# Editing a nanobody against a Bacteroidota (2Fe-2S) ferredoxin domain-containing protein

Target sequence: MNIKVCVGSSCHLKGSYDVIEVFKEILKKYDVEDLVDLQASFCLGFCSQGVTVKADDLDEPTVKQIGKDELFIHNVNKDNAEELFAKEIYPLLNLK

Starting nanobody, numbered sequentially like the target: EVQLVESGGGLVQAGGSLRLSCVASGISIDNKGMAWYRQPPGNERDWVATIIKEDTFYADSVKGRFTVSRDNAKNTLYLQMNSLEPEDTATYYCWDHANRIWGQGTLVTVSS

Predicted structure:
């Protein structure tokens, strides 16, 4: 699985790097660093919606389950990142 | 065989409390990501709560009223539901993230 944090546009740069650092700590905390490639990515086309995070490179069972091969999460910040991870990203991981 | 079995649902008046149980067999739930979801009548399944290791996360609609916990010795996940409202009426499902398996569900009906 890839997790891409939008670092494009000057309006998002300060928040995006905080989100990247928080995700690093989250992945370490839950022992899933080996399952996730955390990347910075240029603008994903959602600049007005705060920091956008994209999950892609999903396994085939997950793609069939959610009906799409990628997921966008908007308005991510250091205060909500862990909850959004637990709700939206963690269920998509292949923990087997 | 991995199996999750929910119990503890029933009819309760608004303001009341219930505790749901989810007994796991074929796996240990220790340190695993486990969750509760609910499906209101005629609606889609909604996320309620998640526990990963020692950390708990809740939907905004249940924060402060519901508590997820587990007893590793009994291999059981719990959902304590307090201050119940009619909007909490649903079939409640236990979910195991690792095996991607649902329980059969337990019905909770909250009357006014």
């Amino acid at each position: 699985m890839n997790i891409k944090v939008c670092v494009g546009s000057s309006c998002h740069l300060k928040g995006s790097y905080d989100v990247i650092e928080v995700f690093k700590e989250i992945l370490k905390k839950y022992d899933v660093e080996d399952l996730v490639d955390l990347q910075a990515s240029f603008c994903l086309g959602f600049c007005s919606q705060g920091v956008t995070v994209k999950a892609d490179d999903l396994d085939e069972p997950t793609v069939k389950q959610i009906g799409k091969d990628e997921l966008f999460i908007h308005n991510v910040n250091k205060d909500n990142a862990e909850e959004l991870f637990a709700k939206e990203i963690y269920p998509l991981l292949n923990l087997k | 065989e991995v199996q999750l079995v929910e119990s503890g649902g029933g009819l309760v008046q608004a303001g009341g409390s219930l505790r749901l149980s989810c007994v796991a067999s074929g796996i240990s739930i220790d340190n695993k990501g486990m969750a509760w979801y609910r499906q209101p009548p005629g609606n889609e399944r909604d996320w309620v709560a998640t526990i990963i290791k020692e950390d708990t996360f809740y939907a905004d609609s249940v924060k402060g009223r519901f508590t997820v916990s587990r007893d590793n010795a009994k291999n059981t996940l719990y959902l304590q539901m307090n201050s119940l409202e009619p909007e909490d009426t649903a079939t409640y499902y236990c979910w195991d993230h690792a095996n991607r398996i649902w329980g059969q569900g337990t019905l909770v009906t909250v009357s006014s």

Every structure and every effect on binding reported here was computed, not measured in an experiment.

## D55→N

With D55→N made in CDR2, predicted recognition of the target continued essentially unaltered. The aspartate had formed a salt bridge with target K29 and a hydrogen bond with Y30, but lay near the like charge of E82. Asparagine hydrogen-bonded to K29 and rested against Y30. Losing an attraction and a repulsion together may have evened out. The starting sequence remained the working design.

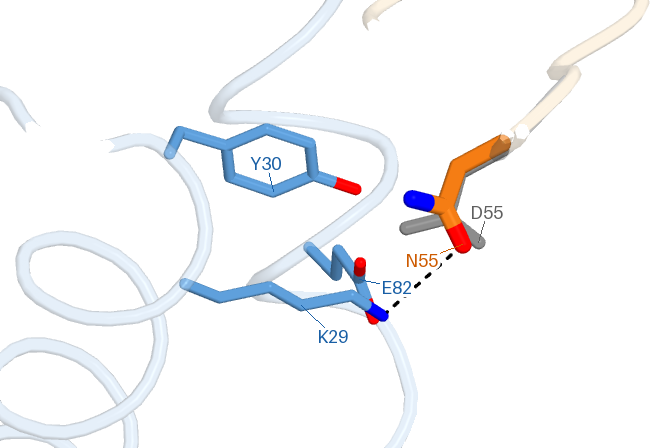
D55→N beside target K29, Y30 and E82, with the old side chain gray, the new one orange and target residues blue. Here and below, any dashes link polar atoms that lie close in one sampled model; the description keeps to bonds found in a majority of the models.

## T50→L/R100→Q

Predicted affinity following T50→L/R100→Q turned out far lower, and the mutant had no reliable binding pose. T50 in CDR2 had only grazed target A86. R100 in CDR3 had paired with target D59 and hydrogen-bonded to T62 and the backbone of L92 and L93. Glutamine lacks arginine's charge and reach, a plausible cost, but the larger leucine could also have interfered. Neither edit was kept.

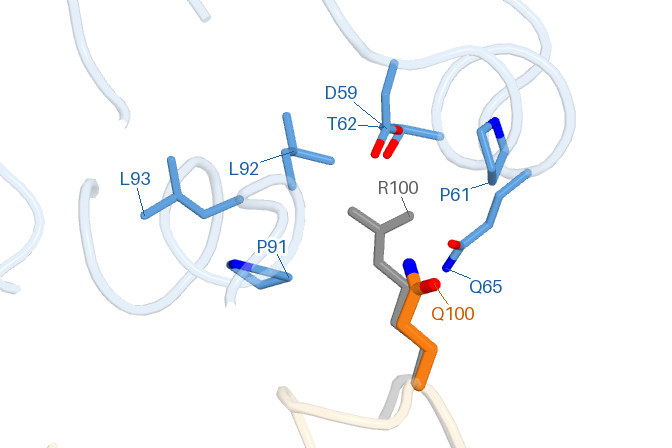
R100→Q overlaid on the earlier pose, near target D59, T62, L92 and L93.

## H97→Q

All told, the H97→Q mutant was predicted to bind the target more strongly. In CDR3, histidine had lain against target Y90 and P91. Glutamine preserved that packing, reached L95, and hydrogen-bonded to the backbone of Y90, P91 and L93. Its flexible amide apparently suited the exposed backbone where a target helix gave way to a loop. The backbone of binder G33 also gained a hydrogen bond to Y90. This became the working design.

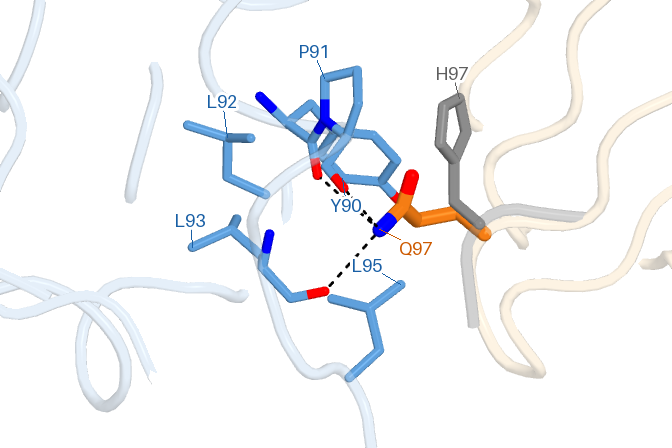
H97→Q among target Y90, P91, L92, L93 and L95.

## F57→D

The computed outcome of F57→D was a large loss of binding, with no dependable pose. The CDR2 phenylalanine had covered E82, E83 and A86 on a target helix. Aspartate removed that broad nonpolar surface and would have placed a negative charge beside the glutamates, both likely penalties. F57 stayed.

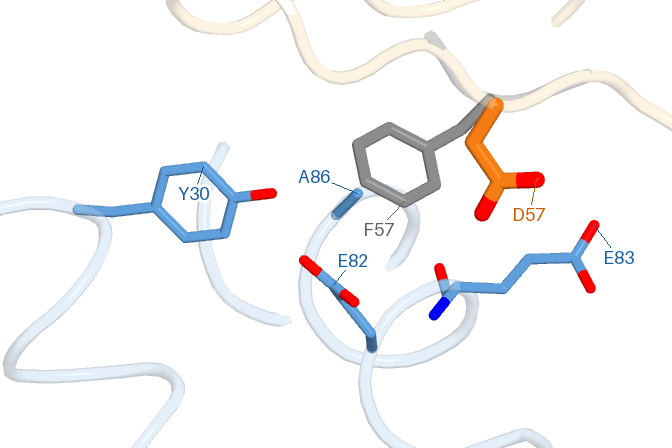
F57→D overlaid on the earlier pose, near target Y30, E82, E83 and A86.

## Q97→W

When Q97→W was made, modelled recognition deteriorated sharply. Tryptophan still lay against target Y90 and P91, but lost glutamine's backbone hydrogen bonds and its contact with L95. Binder R100 also let go of target L92 and N94. A large, rigid ring seemed a poor substitute for a slender amide, and Q97 was retained.

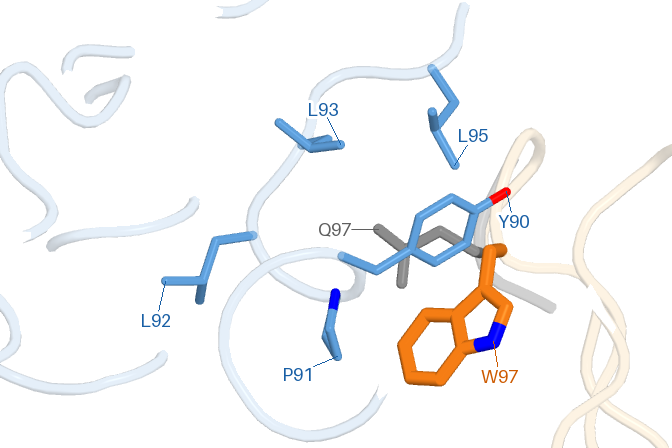
Q97→W beside target Y90, P91, L93 and L95.

## Y58→H

Expected affinity following Y58→H was about the same. At this CDR2 position, both tyrosine and histidine only brushed target E83, so there was probably little to gain or lose. The working design kept its tyrosine.

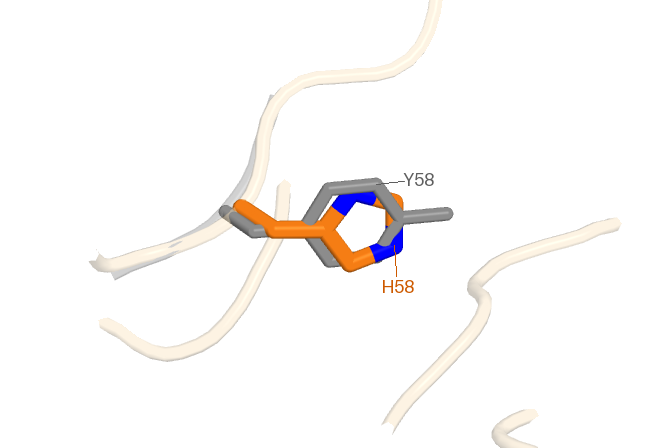
Y58→H, with no target residue close enough to be drawn.

## F57→D/Y58→N

Overall, the F57→D/Y58→N mutant bound far more weakly in the prediction and found no convincing pose. F57→D alone had already done as much, presumably by removing the ring from target E82, E83 and A86. Asparagine at the peripheral position 58 offered no rescue, and both edits were dropped.

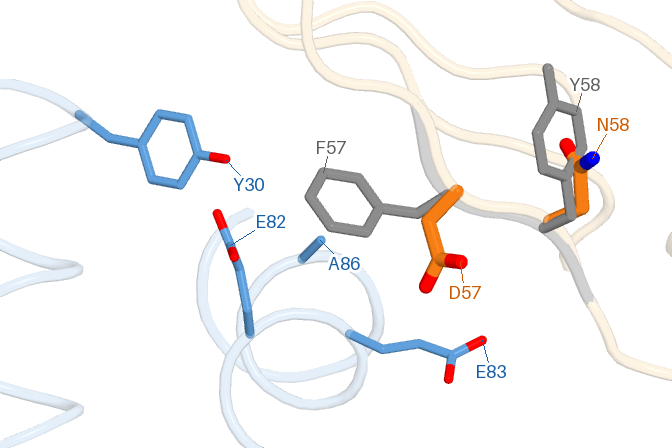
F57→D/Y58→N overlaid on the earlier pose, near target Y30, E82, E83 and A86.

## G33→R/N99→W

The predicted result of G33→R/N99→W was a severe loss of binding, without a trustworthy pose. G33 in CDR1 had hydrogen-bonded through its backbone to target Y90, and N99 in CDR3 to target K96. Arginine may have crowded a close approach that glycine allowed, while tryptophan removed the amide facing the lysine. Their effects could not be separated, and neither was carried forward.

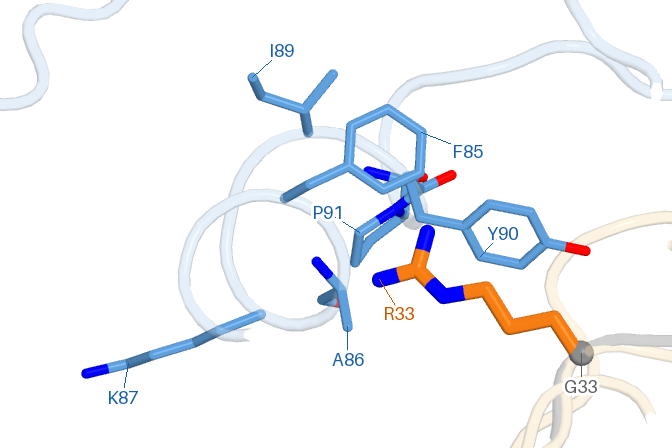
G33→R overlaid on the earlier pose, near target A86, I89, Y90 and P91.

## K53→R/Q97→N

Once K53→R/Q97→N was introduced, computed recognition fell steeply and the pose could not be established. K53 in CDR2 had formed a salt bridge with target D31 and a hydrogen bond to the backbone of K29. Arginine kept the charge but changed its shape. Asparagine kept the amide at 97 but shortened it, perhaps beyond reach of the target backbone at Y90, P91 and L93. The pair was discarded.

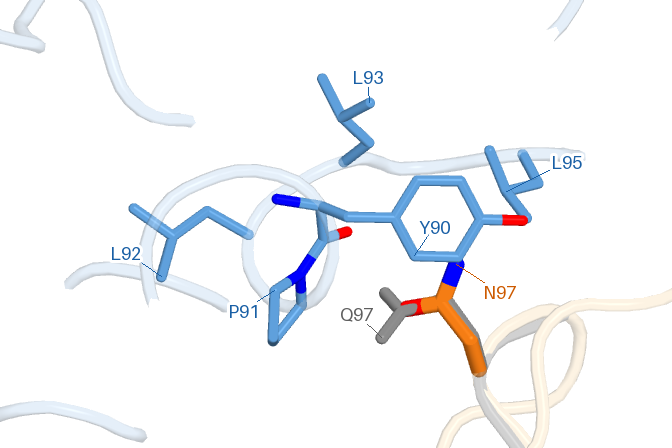
Q97→N overlaid on the earlier pose, near target Y90, P91, L93 and L95.

## K53→R

Modelled affinity following K53→R alone turned out lower. Arginine retained the hydrogen bond to target K29 and leaned on Y30, but lost the salt bridge with D31. Binder G33 also lost its bond to target Y90. Positive charge evidently needed the right geometry, and lysine stayed. This loss was milder than that of the preceding double mutant, suggesting that Q97→N had added harm there.

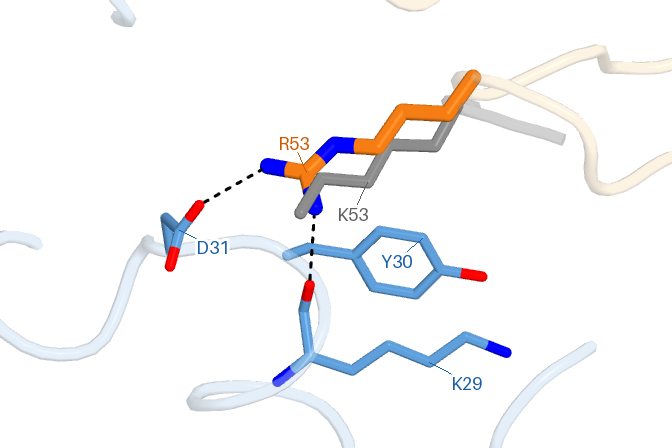
K53→R beside target K29, Y30 and D31.

## R100→M

On balance, the R100→M mutant was expected to bind more weakly. Methionine made only glancing contact with target T62, Q65, P91 and L93. Gone were arginine's salt bridge with D59, its hydrogen bonds and its packing against N94. A long nonpolar chain apparently could not replace a charged hydrogen-bond donor here, so R100 remained.

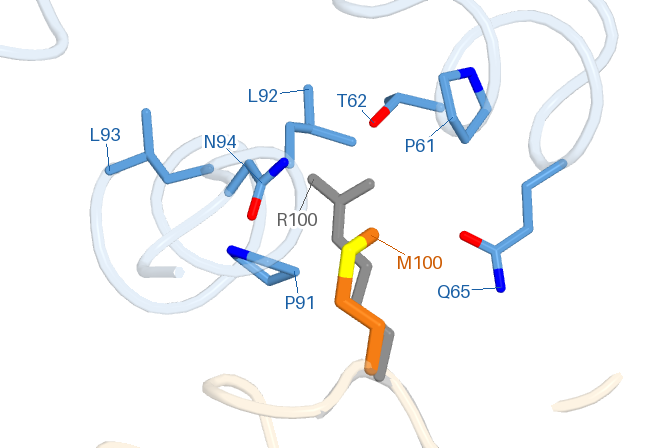
R100→M near target T62, Q65, P91, L93 and N94.

## Q97→R

The outcome of Q97→R was a large predicted loss of binding. Arginine touched more of the target, including L93 and N94, and still hydrogen-bonded to the backbone of Y90 and L93. However, the bond to P91 disappeared, as did binder R100's bonds to the target backbone. Neighboring arginines may have competed for the same stretch, though the contacts did not fully explain so large a drop. Q97 stayed.

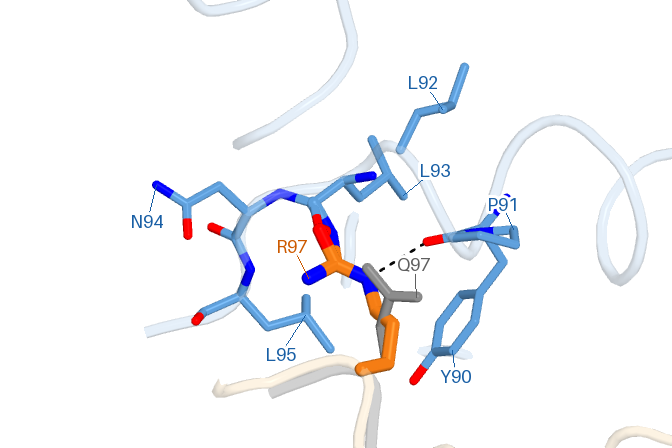
Q97→R along target Y90, P91, L93, N94 and L95.

## F57→D/R100→V

With F57→D/R100→V in place, predicted recognition deteriorated greatly, leaving no credible pose. The mutant lacked both the ring that had covered target E82, E83 and A86 and the charge that had paired with D59. Because F57→D was so damaging alone, valine's share could not be judged. Both edits were set aside.

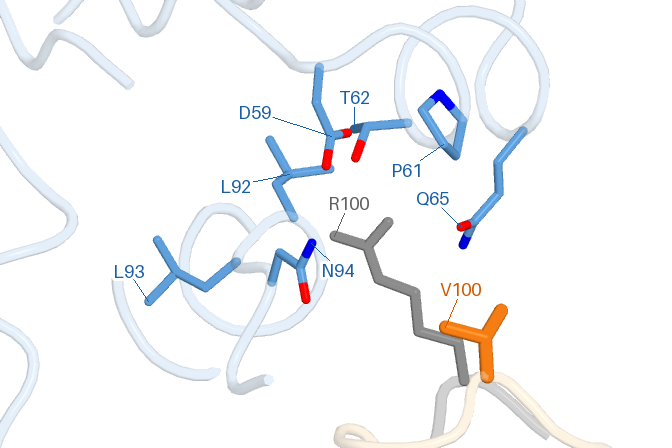
R100→V overlaid on the earlier pose, near target D59, T62, L92 and L93.

## A98→Y

Computed affinity following A98→Y turned out higher. In the working design, this CDR3 alanine had scarcely reached L95 and K96 at the target's C-terminus. Tyrosine packed against both. Its ring probably supplied a surface for the leucine and the hydrocarbon portion of the lysine, which a methyl group was too small to offer. The edit joined H97→Q in the working design.

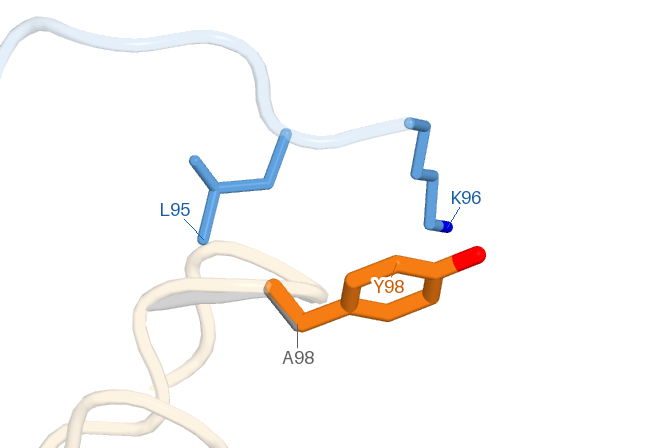
A98→Y beside target L95 and K96.

## K53→D/Y98→Q

Taken as a whole, the K53→D/Y98→Q mutant was modelled as binding far more weakly, and in a different pose. Aspartate at 53 lost the salt bridge with target D31 and merely skimmed K29. Glutamine at 98 left target L95 and K96 and ended up faintly touching D31. Charge reversal and loss of the ring could each have contributed, and neither edit was kept.

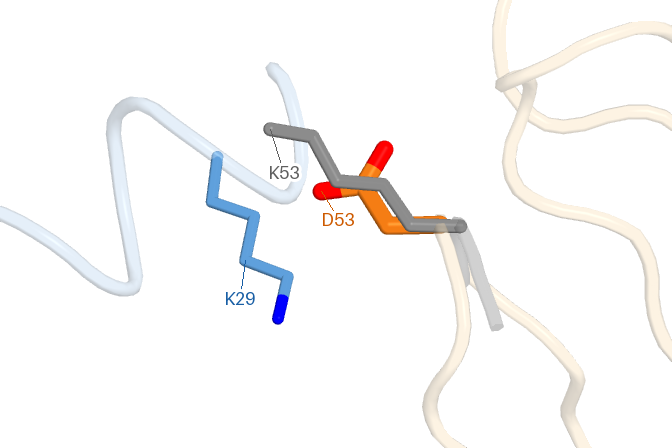
K53→D near target K29, with the earlier binder overlaid on the mutant's pose.

## S28→T/D55→S

The expected outcome of S28→T/D55→S was a gain in binding. Position 28 in CDR1 made no lasting target contact before or after. Serine at 55 kept the hydrogen bond and packing with target Y30, while shedding both the K29 salt bridge and the repulsion from E82. Binder K32 newly touched target L95, and binder K53 settled against Y30.

Charge removal alone seemed an insufficient explanation, since D55→N had changed little in the starting design. Serine's small size may have helped, but an indirect effect of T28 could not be excluded. Both edits entered the working design.

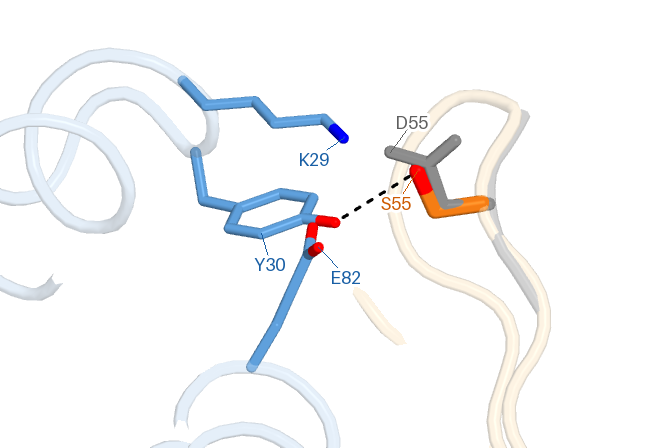
D55→S beside target K29, Y30 and E82.

## Q97→V

After Q97→V, recognition of the target was predicted to deteriorate badly. Valine touched target Y90 and P91, but its short, nonpolar side chain could not hydrogen-bond to their backbone and no longer reached L95. The new contacts of binder K32 and K53 vanished too. Packing alone again appeared inadequate at 97, and glutamine was retained.

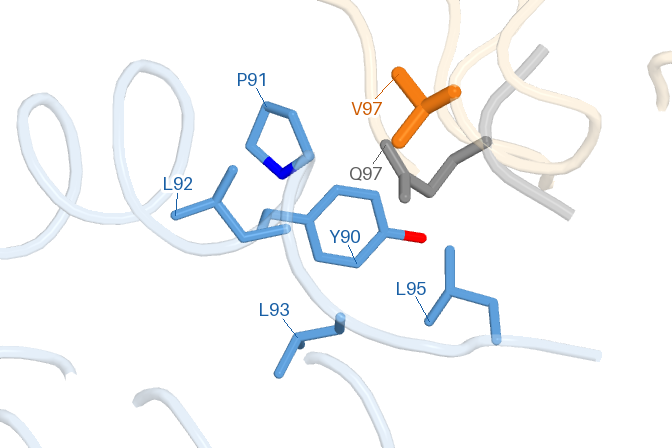
Q97→V beside target Y90, P91, L93 and L95.

## F57→D

Predicted affinity following F57→D, now made in the updated working design, was again far lower, with no well-defined pose. The gains elsewhere apparently could not make up for exchanging the ring on target E82, E83 and A86 for a negative charge. The working design stood unchanged.

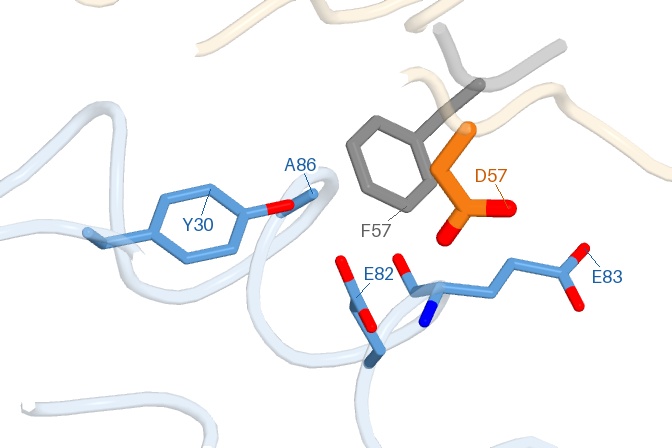
F57→D overlaid on the working design's pose, near target Y30, E82, E83 and A86.

## What the predictions favored for this target

The best design carried S28→T/D55→S/H97→Q/A98→Y. It was predicted to bind far more strongly than the starting nanobody, with a confidently modelled interface.

Its sequence: EVQLVESGGGLVQAGGSLRLSCVASGITIDNKGMAWYRQPPGNERDWVATIIKESTFYADSVKGRFTVSRDNAKNTLYLQMNSLEPEDTATYYCWDQYNRIWGQGTLVTVSS

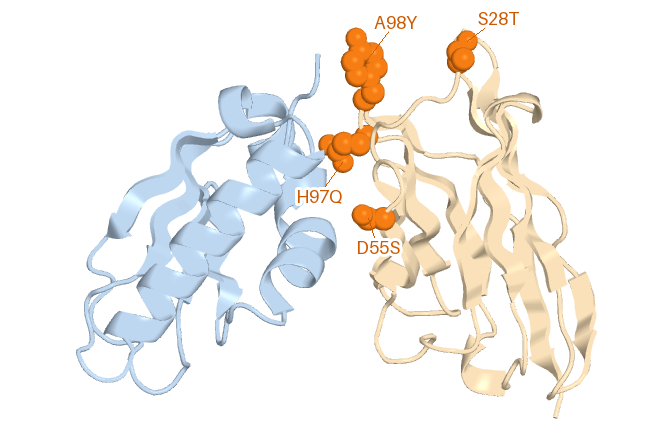
The whole final complex, with the target pale blue, the binder pale orange and side chains that differ from the start as orange spheres.

In CDR3, the predictions favored glutamine at 97, whose amide reached the target backbone at Y90, P91 and L93. They also favored a tyrosine ring at 98 against target L95 and K96, and arginine at 100, which in the best design still engaged target D59 and T62.

In CDR2, they favored phenylalanine at 57 over target E82, E83 and A86, and lysine at 53 facing D31. A small polar serine at 55 suited target Y30, although it was tested only alongside T28. Binder I52 packed against target Y30, A86 and Y90, while framework W47 and K63 met target K87 and E83, but these were never varied.

The changes to avoid, according to the predictions, were aspartate at 57, arginine at 53, methionine at 100, and bulky, charged or nonpolar replacements for Q97. Enlarging G33 or making position 53 acidic also looked risky, though only from paired edits. Throughout, the modelled target favored rings laid on its exposed side chains and polar groups of just the length and shape to reach their partners.